# A nanobody against an Hpt domain

A histidine protrudes from one of the helices that form this binding site. The target is an Hpt domain-containing protein from unclassified Asticcacaulis, and the binder is a nanobody, numbered sequentially along its chain. Every structure and every effect on binding below comes from computation, not experiment.

Target sequence: MEAQLLDPHAVDEARALFKHKFPTMAGYYFEDSEGYIANIRDAVAARDVSQIVTPAHTLKSSSRQMGAALVSGLAKDIEATARAQVEAGTADMNDFTTMLSRLEQAFSDTRNAYPDA

Starting nanobody: QVQLQESGGGLVQAGGSLRLSCAASGSTRYINAMGWYRQAPGKEREFVAGINRYGFTIYADSVKGRFTISRDNDTVYLQMNSLKPEDTAVYYCAASSAYKVKNPGTVDYWGQGTQVTVSS

Folding the sequences together gives this model.
Amino acid sequence: MEAQLLDPHAVDEARALFKHKFPTMAGYYFEDSEGYIANIRDAVAARDVSQIVTPAHTLKSSSRQMGAALVSGLAKDIEATARAQVEAGTADMNDFTTMLSRLEQAFSDTRNAYPDA
Amino acid sequence: QVQLQESGGGLVQAGGSLRLSCAASGSTRYINAMGWYRQAPGKEREFVAGINRYGFTIYADSVKGRFTISRDNDTVYLQMNSLKPEDTAVYYCAASSAYKVKNPGTVDYWGQGTQVTVSS
């Protein structure tokens, strides 16, 4: 069973919250998220696990509120993995390769499926 | 890594006004929403007002029409008009990586609080 791409209750809540501004806020969400994903990608490339934590956390939180459930869950996994490596004093980028690939695919899928206002 | 500094609290008579300020400093790049909570003695901390970095605002029903939240860069303001004794509380600045701060579980950073006392 494929994990849920969108949380329709969260999407409905965001739509009710932002009303006529919902399409604009969705656009900002996708623009911001591209930046967060780029930050994660750059941190992995630099082998700097501590720099993964904050953009992953941010992506998790904003995605959850906008109903991008799969993106949020993958960001949560990346955040948790990065925090564990920071605590252990390790930097094994192999732990991130598959998760980052899945995150980028999920983000593309979410952009294509996300409802207009 | 983010510090929130409140100011503007104090003692005011019922019907009066106060303006609270909260300046965020440090790693503010990932803050997407800021706002205010309050906690009266013996009560739970409750949401008052929030604003996200794109200007969207939310108010608790108890303050709608009397309080106005606004933002200038990394500083948020709460204009409190027509104050009532039941507005007496410690007011806490809140910041979040989410687009709203209405759920306290999403708050990433809290200020230390500023006392607002409204006398009858």

Each candidate carries mutations in the template, meaning the best nanobody so far, and is compared with it.

## The tyrosines of the binding loops

Binder Tyr54, in CDR2, rests against target Met25 and Tyr28 and hydrogen-bonds to Asp32. Does Y54F damage predicted binding?

Prediction: It does; binding suffers, and the candidate has no reliable pose. Phenylalanine keeps the ring but lacks the hydroxyl, so the bond to target Asp32 probably matters.

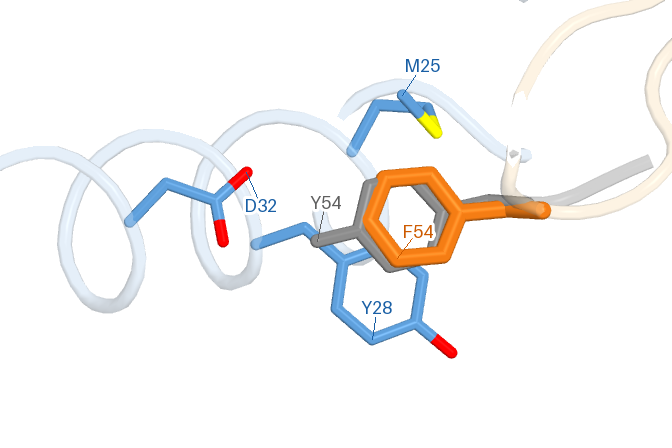
Y54F beside target Met25, Tyr28 and Asp32, with the old side chain gray, the new one orange and target residues blue. Dashes in these pictures mark polar contacts in a single prediction; a bond that most other predictions lack is treated as absent in the text.

Binder Ile58, in CDR2, touches target Leu17. Binder Tyr99, in CDR3, lies against target Met25, Tyr29, Ser62 and Met66, hydrogen-bonding to Asp32 and, through backbone, to Gln65. How does I58K with Y99L compare with the template in predicted affinity?

Prediction: It falls short. Binder Lys58 only grazes target Leu17, and binder Lys100 loses that contact. Leu99 keeps just target Met66 and the Gln65 bond. Both mutations thin the packing, so either could be responsible.

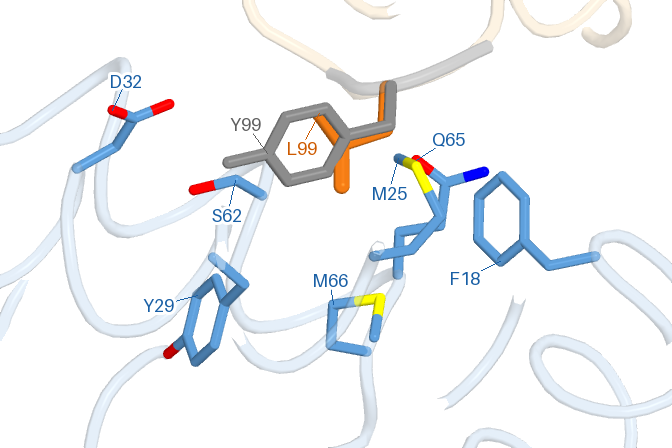
Y99L among target Phe18, Met25, Tyr29, Asp32, Ser62, Gln65 and Met66.

Binder Tyr30, in CDR1, nestles against target Tyr36, Thr54, Pro55 and Thr58 and hydrogen-bonds to Asn39. Is Y30A neutral for predicted binding?

Prediction: No, it is severely detrimental, and no pose can be trusted. A methyl group presumably cannot fill the ring's space or reach target Asn39.

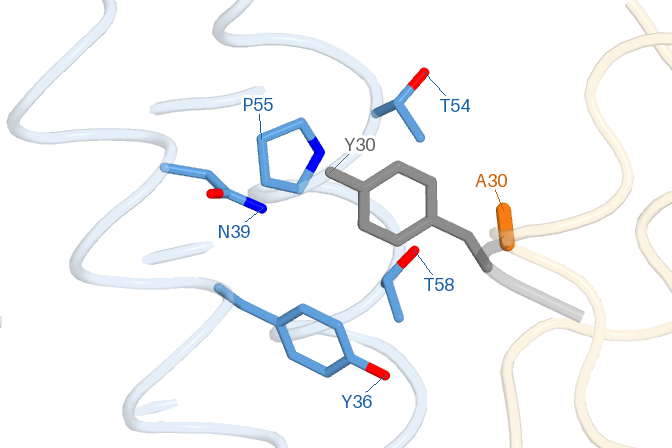
Y30A beside target Tyr36, Asn39, Thr54, Pro55 and Thr58.

Y30L and Y99E together replace the binder ring by target Pro55 and the one by target Met66. Do they damage predicted binding?

Prediction: They do; binding suffers badly, and the pose is uncertain. Leucine lacks a hydroxyl, and glutamate would bring negative charge near target methionines and Asp32. Their separate effects are unknown.

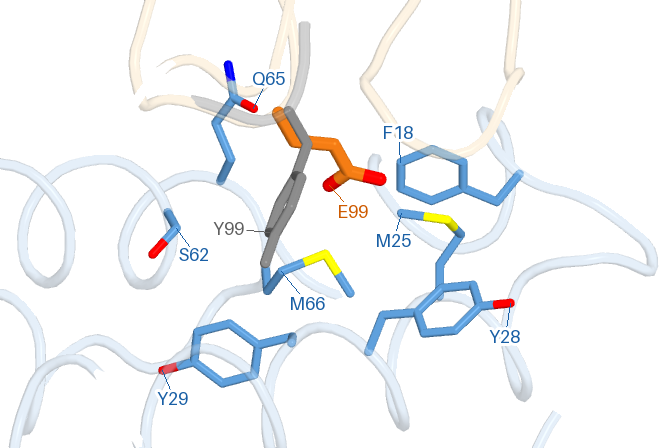
Y99E, overlaid on the template's pose, with target Phe18, Met25, Tyr28, Tyr29, Ser62, Gln65 and Met66.

Binder Arg29 has no steady contact, while neighbouring Tyr30 bonds to target Asn39. How does R29Q with Y30Q compare in predicted affinity?

Prediction: It falls below the template and has no dependable pose. Glutamine can hydrogen-bond but probably cannot replace a broad ring, though losing the arginine may also count.

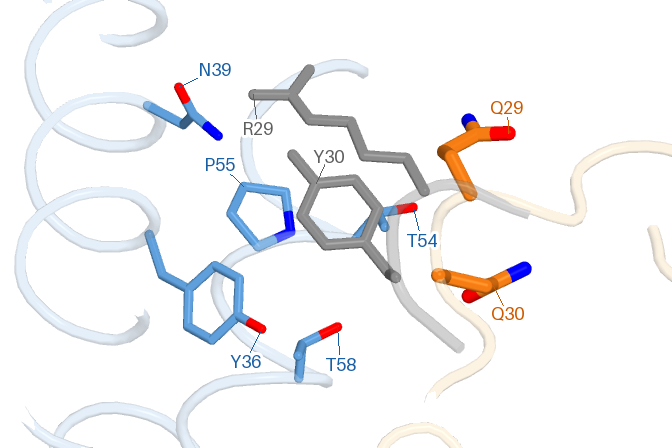
R29Q and Y30Q near target Tyr36, Asn39, Thr54, Pro55 and Thr58.

Binder Tyr99 spans target Met25, Tyr29 and Met66 while bonding to Asp32. Is Y99L alone neutral for predicted binding?

Prediction: No, it is detrimental even with binder Ile58 intact. The pose is unresolved, but hydrophobicity alone seems insufficient: this pocket likely wants the ring, its hydroxyl or both.

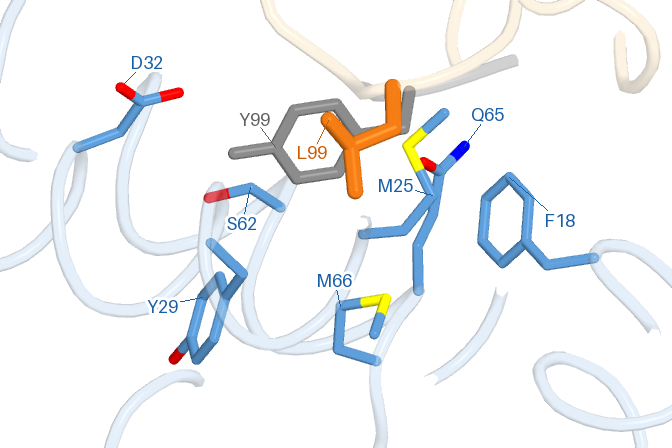
Y99L alone, with target Phe18, Met25, Tyr29, Asp32, Ser62, Gln65 and Met66.

Binder Tyr30 and Tyr54 hydrogen-bond to target Asn39 and Asp32, respectively. Does Y30S with Y54F damage predicted binding?

Prediction: It does, heavily, leaving no convincing pose. The drop exceeds that of Y54F alone, suggesting that serine's short-reaching hydroxyl is no substitute for tyrosine.

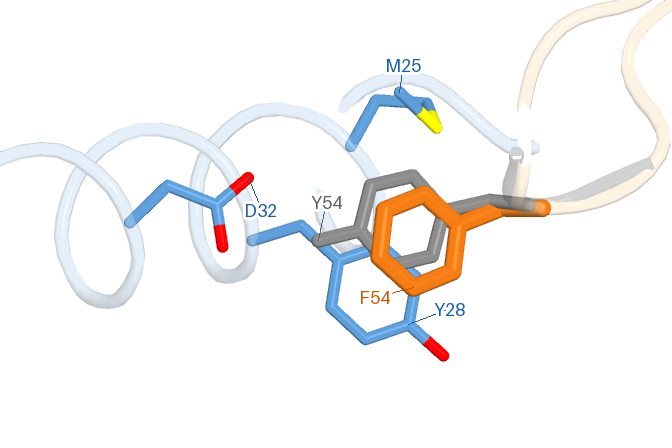
Y54F, overlaid on the template's pose, with target Met25, Tyr28 and Asp32.

## The surface around target Leu17 and Gln65

Binder Ile58 touches target Leu17, while binder Thr106, in CDR3, makes no lasting contact. How does I58L with T106F compare in predicted affinity?

Prediction: It outperforms the template and replaces it. Leu58 keeps the same contact, and Phe106 settles against target Ser61, Arg64 and Gln65. A ring can lie along the long side chains of arginine and glutamine, which plausibly explains the gain, although neither mutation is tested alone.

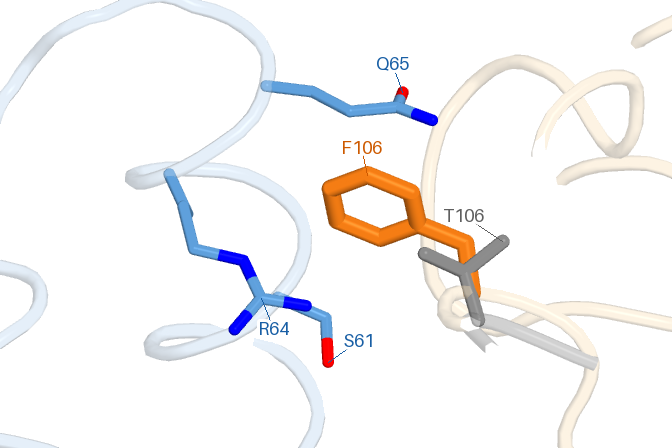
T106F beside target Ser61, Arg64 and Gln65.

Binder Ser97, in CDR3, touches target Thr58, and Phe106 covers target Ser61, Arg64 and Gln65. Is S97A with F106L neutral for predicted binding?

Prediction: No, it is detrimental. Ala97 still meets target Thr58, but Leu106 finds no steady partner. Binder Arg53 also loses its salt bridge to target Asp32, Ala98 its contact with Ser61, and Lys100 its backbone bond to Gln65. The missing ring is a plausible but unproven cause.

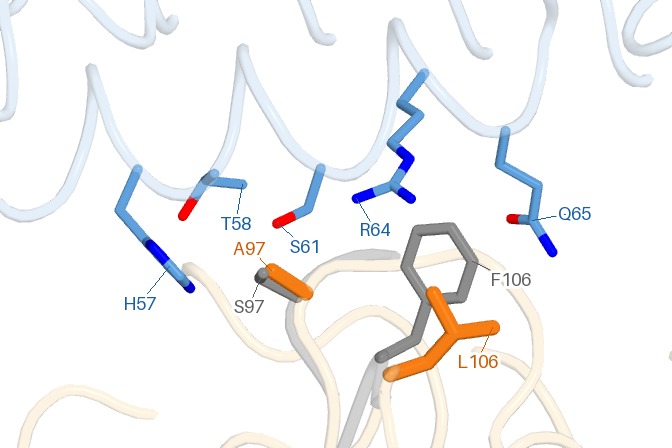
S97A and F106L near target His57, Thr58, Ser61, Arg64 and Gln65.

Binder Lys100, in CDR3, leans on target Leu17 and Gln65, with a backbone hydrogen bond to the latter. Does K100E damage predicted binding?

Prediction: It doesn't; binding improves greatly, and this candidate becomes the template. Glu100 keeps both neighbours and hydrogen-bonds to target Gln65 through its side chain, while binder Ala98 leaves target Ser61. These small shifts do not explain so large a gain.

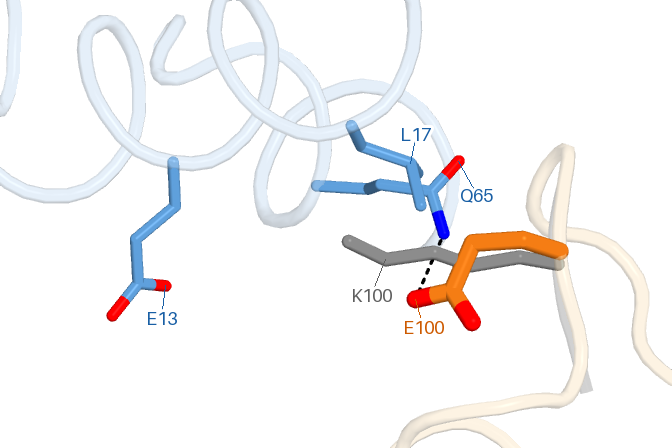
K100E with target Glu13, Leu17 and Gln65.

Binder Glu100 now touches target Leu17 and bonds to Gln65. How does E100R compare in predicted affinity?

Prediction: It matches the template closely, so glutamate stays. Arg100 contacts target Leu17, Phe18 and Gln65, bonding to the last through backbone. Binder Ala98 and Phe106 regain target Ser61, while binder Asn32 loses its bond to target Tyr36. Since opposite charges fare alike, charge seems not to decide this position.

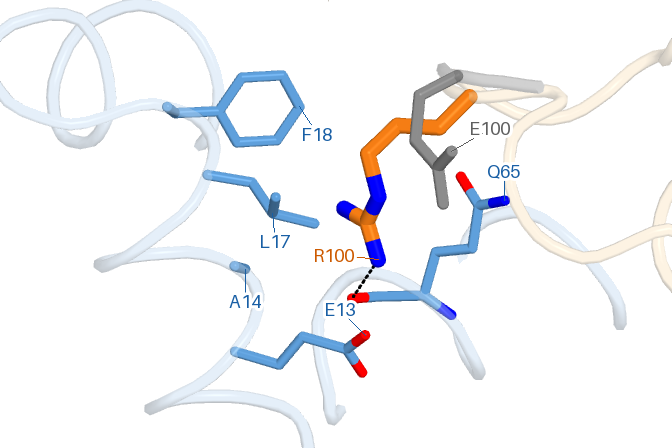
E100R with target Glu13, Ala14, Leu17, Phe18 and Gln65.

## The histidine helix and its surroundings

Binder Asp108, in CDR3, sits against target His57 and hydrogen-bonds to it. Is D108N neutral for predicted binding?

Prediction: No, it is detrimental. Asn108 scarcely reaches the histidine. The two side chains are similar in size, so the charged carboxylate is probably the better partner for the imidazole ring.

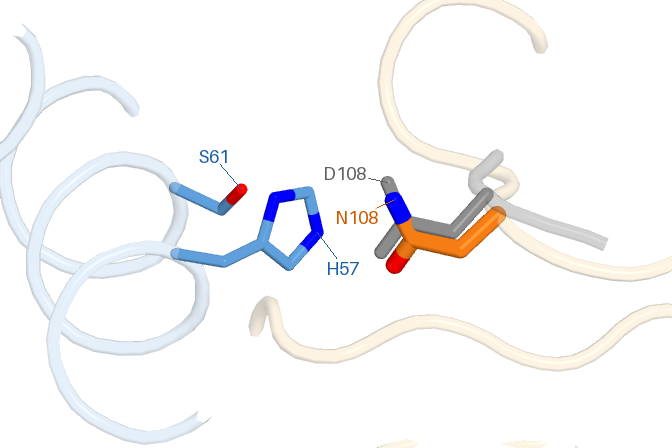
D108N beside target His57 and Ser61.

In this template, binder Ser97 touches target Thr58 and hydrogen-bonds to Ser61, while binder Ala98 meets target Gln65. Does S97G with A98L damage predicted binding?

Prediction: It does; binding suffers sharply. Gly97 only brushes target Tyr36 and Thr58, and Leu98 presses on Ser61 and Ser62. Binder Tyr99 gains target Phe18, but Tyr30 loses Thr58, Asn32 its bond to Tyr36, and Glu100 its packing against Gln65. Added bulk, a lost hydroxyl or both may shift the binder.

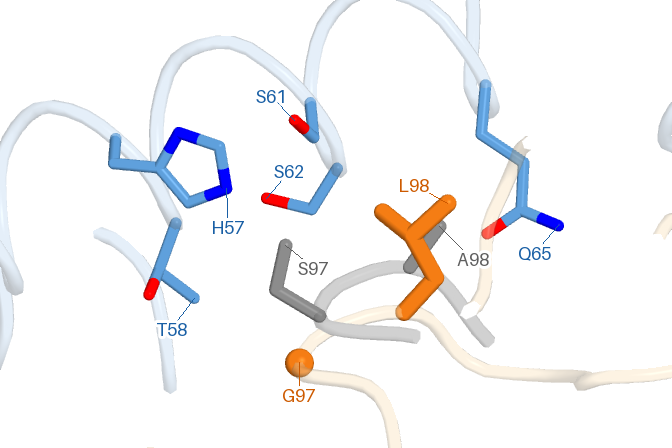
S97G and A98L with target His57, Thr58, Ser61, Ser62 and Gln65.

Binder Asn52, in CDR2, only skims target Phe18 and Met25. How does N52M compare in predicted affinity?

Prediction: It falls short of the template. Met52 lies against target Met25, but binder Tyr54 loses that contact and Glu100 lets go of target Gln65. The longer side chain seems to displace more useful interactions than it adds.

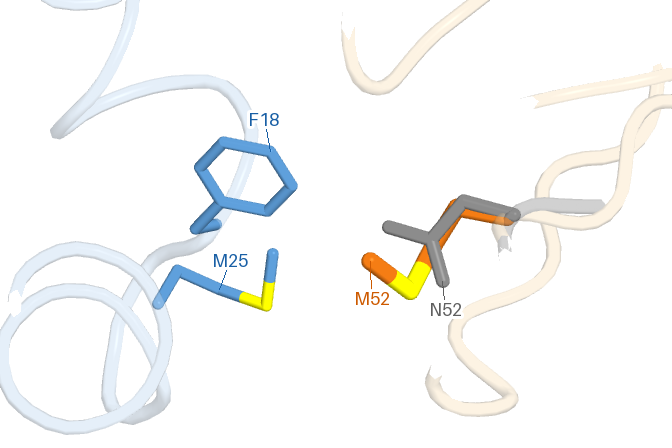
N52M beside target Phe18 and Met25.

Binder Asn103, in CDR3, has no steady contact with the target. Is N103S neutral for predicted binding?

Prediction: Yes, about neutral, and the template stands. Ser103 also stays clear of the target, which likely explains the indifference.

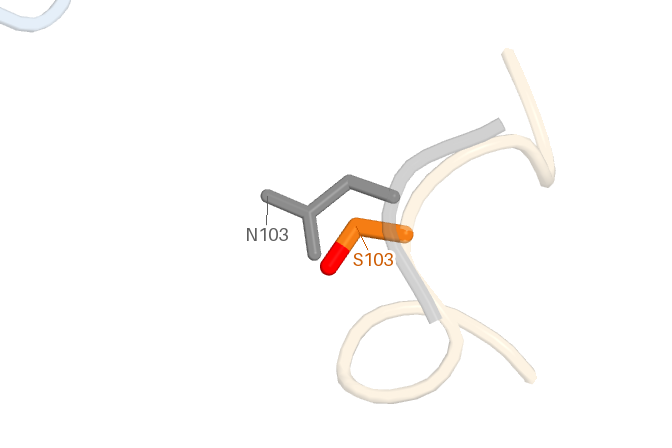
N103S, with no target residue near enough to draw.

Binder Glu100 rests on target Leu17 and Gln65 and bonds to the glutamine. Does E100T damage predicted binding?

Prediction: It doesn't; binding is stable, and the template is retained. Thr100 keeps target Leu17 and bonds to Gln65 through backbone, so neither length nor charge appears essential.

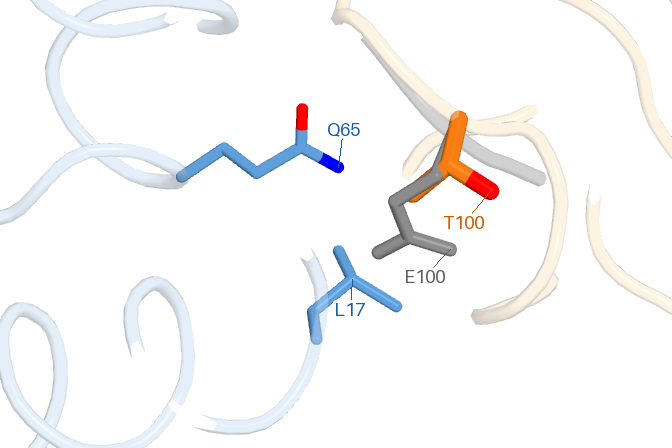
E100T with target Leu17 and Gln65.

Binder Glu100 bonds to target Gln65, while binder Val107, in CDR3, makes no regular contact. How does E100D with V107I compare in predicted affinity?

Prediction: It roughly matches the template without replacing it. Asp100 keeps target Leu17 and the Gln65 bond, Ile107 stays out of contact, and binder Phe106 picks up target Ser61. The interface seems to absorb both conservative changes.

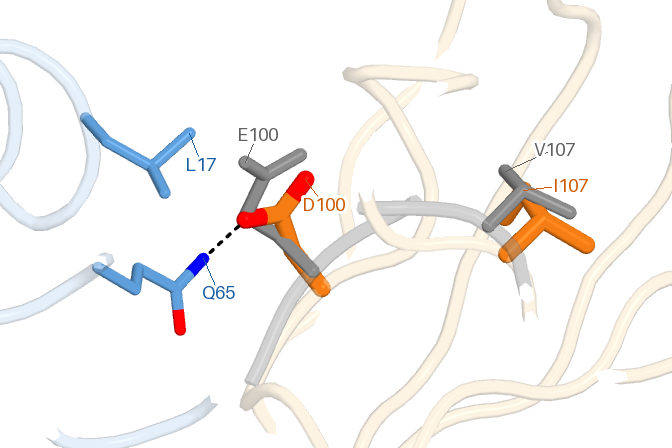
E100D and V107I, with target Leu17 and Gln65.

Binder Phe106 lies on target Arg64 and Gln65, and Asp108 engages target His57. Is F106L with D108N neutral for predicted binding?

Prediction: No, it is strongly detrimental. Leu106 retains only target Gln65, Asn108 bonds to His57 without packing against it, and binder Glu100 loses Gln65. The drop exceeds that of D108N alone, suggesting that the phenyl ring contributes too.

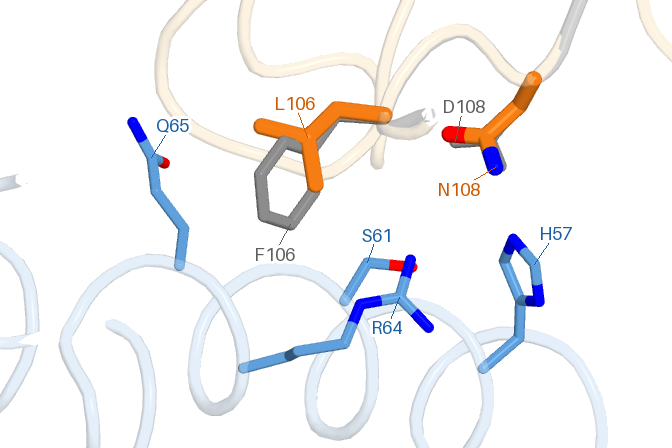
F106L and D108N with target His57, Ser61, Arg64 and Gln65.

Binder Asp108 both touches and hydrogen-bonds to target His57. Does D108Y damage predicted binding?

Prediction: It does; binding suffers. Tyr108 lies against the histidine but forms no hydrogen bond, and ring contact apparently cannot replace the carboxylate.

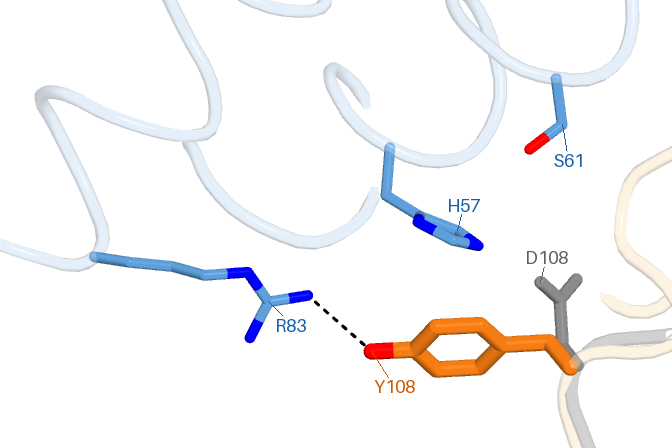
D108Y near target His57, Ser61 and Arg83.

## The whole interface

The best design carries I58L, K100E and T106F. It is predicted to bind far better than the starting nanobody, and its modelled interface is confident.

Final nanobody: QVQLQESGGGLVQAGGSLRLSCAASGSTRYINAMGWYRQAPGKEREFVAGINRYGFTLYADSVKGRFTISRDNDTVYLQMNSLKPEDTAVYYCAASSAYEVKNPGFVDYWGQGTQVTVSS

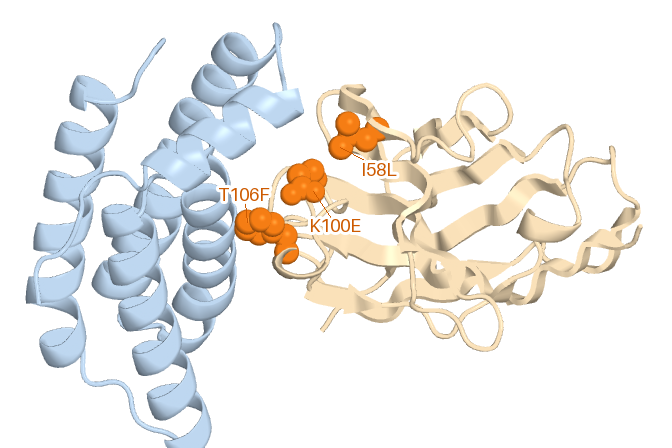
The final complex, with the target pale blue, the binder pale orange and side chains that differ from the start as orange spheres.

The predictions favor tyrosine at three binder positions. Tyr30 covers target Tyr36, Thr54, Pro55 and Thr58 and bonds to Asn39. Tyr54 and Tyr99 pack around target Met25 and bond to Asp32, which also forms a salt bridge with binder Arg53. Every candidate lacking one of these tyrosines has weaker predicted binding.

Along the histidine helix, the predictions favor binder Asp108 against target His57, Phe106 over Arg64 and Gln65, and small Ser97 and Ala98, though the last two are tested only in combinations. Hydrophobic binder Phe56 and Leu58 cover target Leu17. At binder position 100, glutamate, aspartate, threonine and arginine all appear acceptable, while lysine does much worse for reasons the contacts leave unclear. Positions 103 and 107 seem to tolerate conservative changes.

The predictions advise against removing the tyrosine rings or hydroxyls, replacing the acid that faces target His57, or adding bulk at binder position 52 and probably 98, where a new contact comes at the cost of established ones.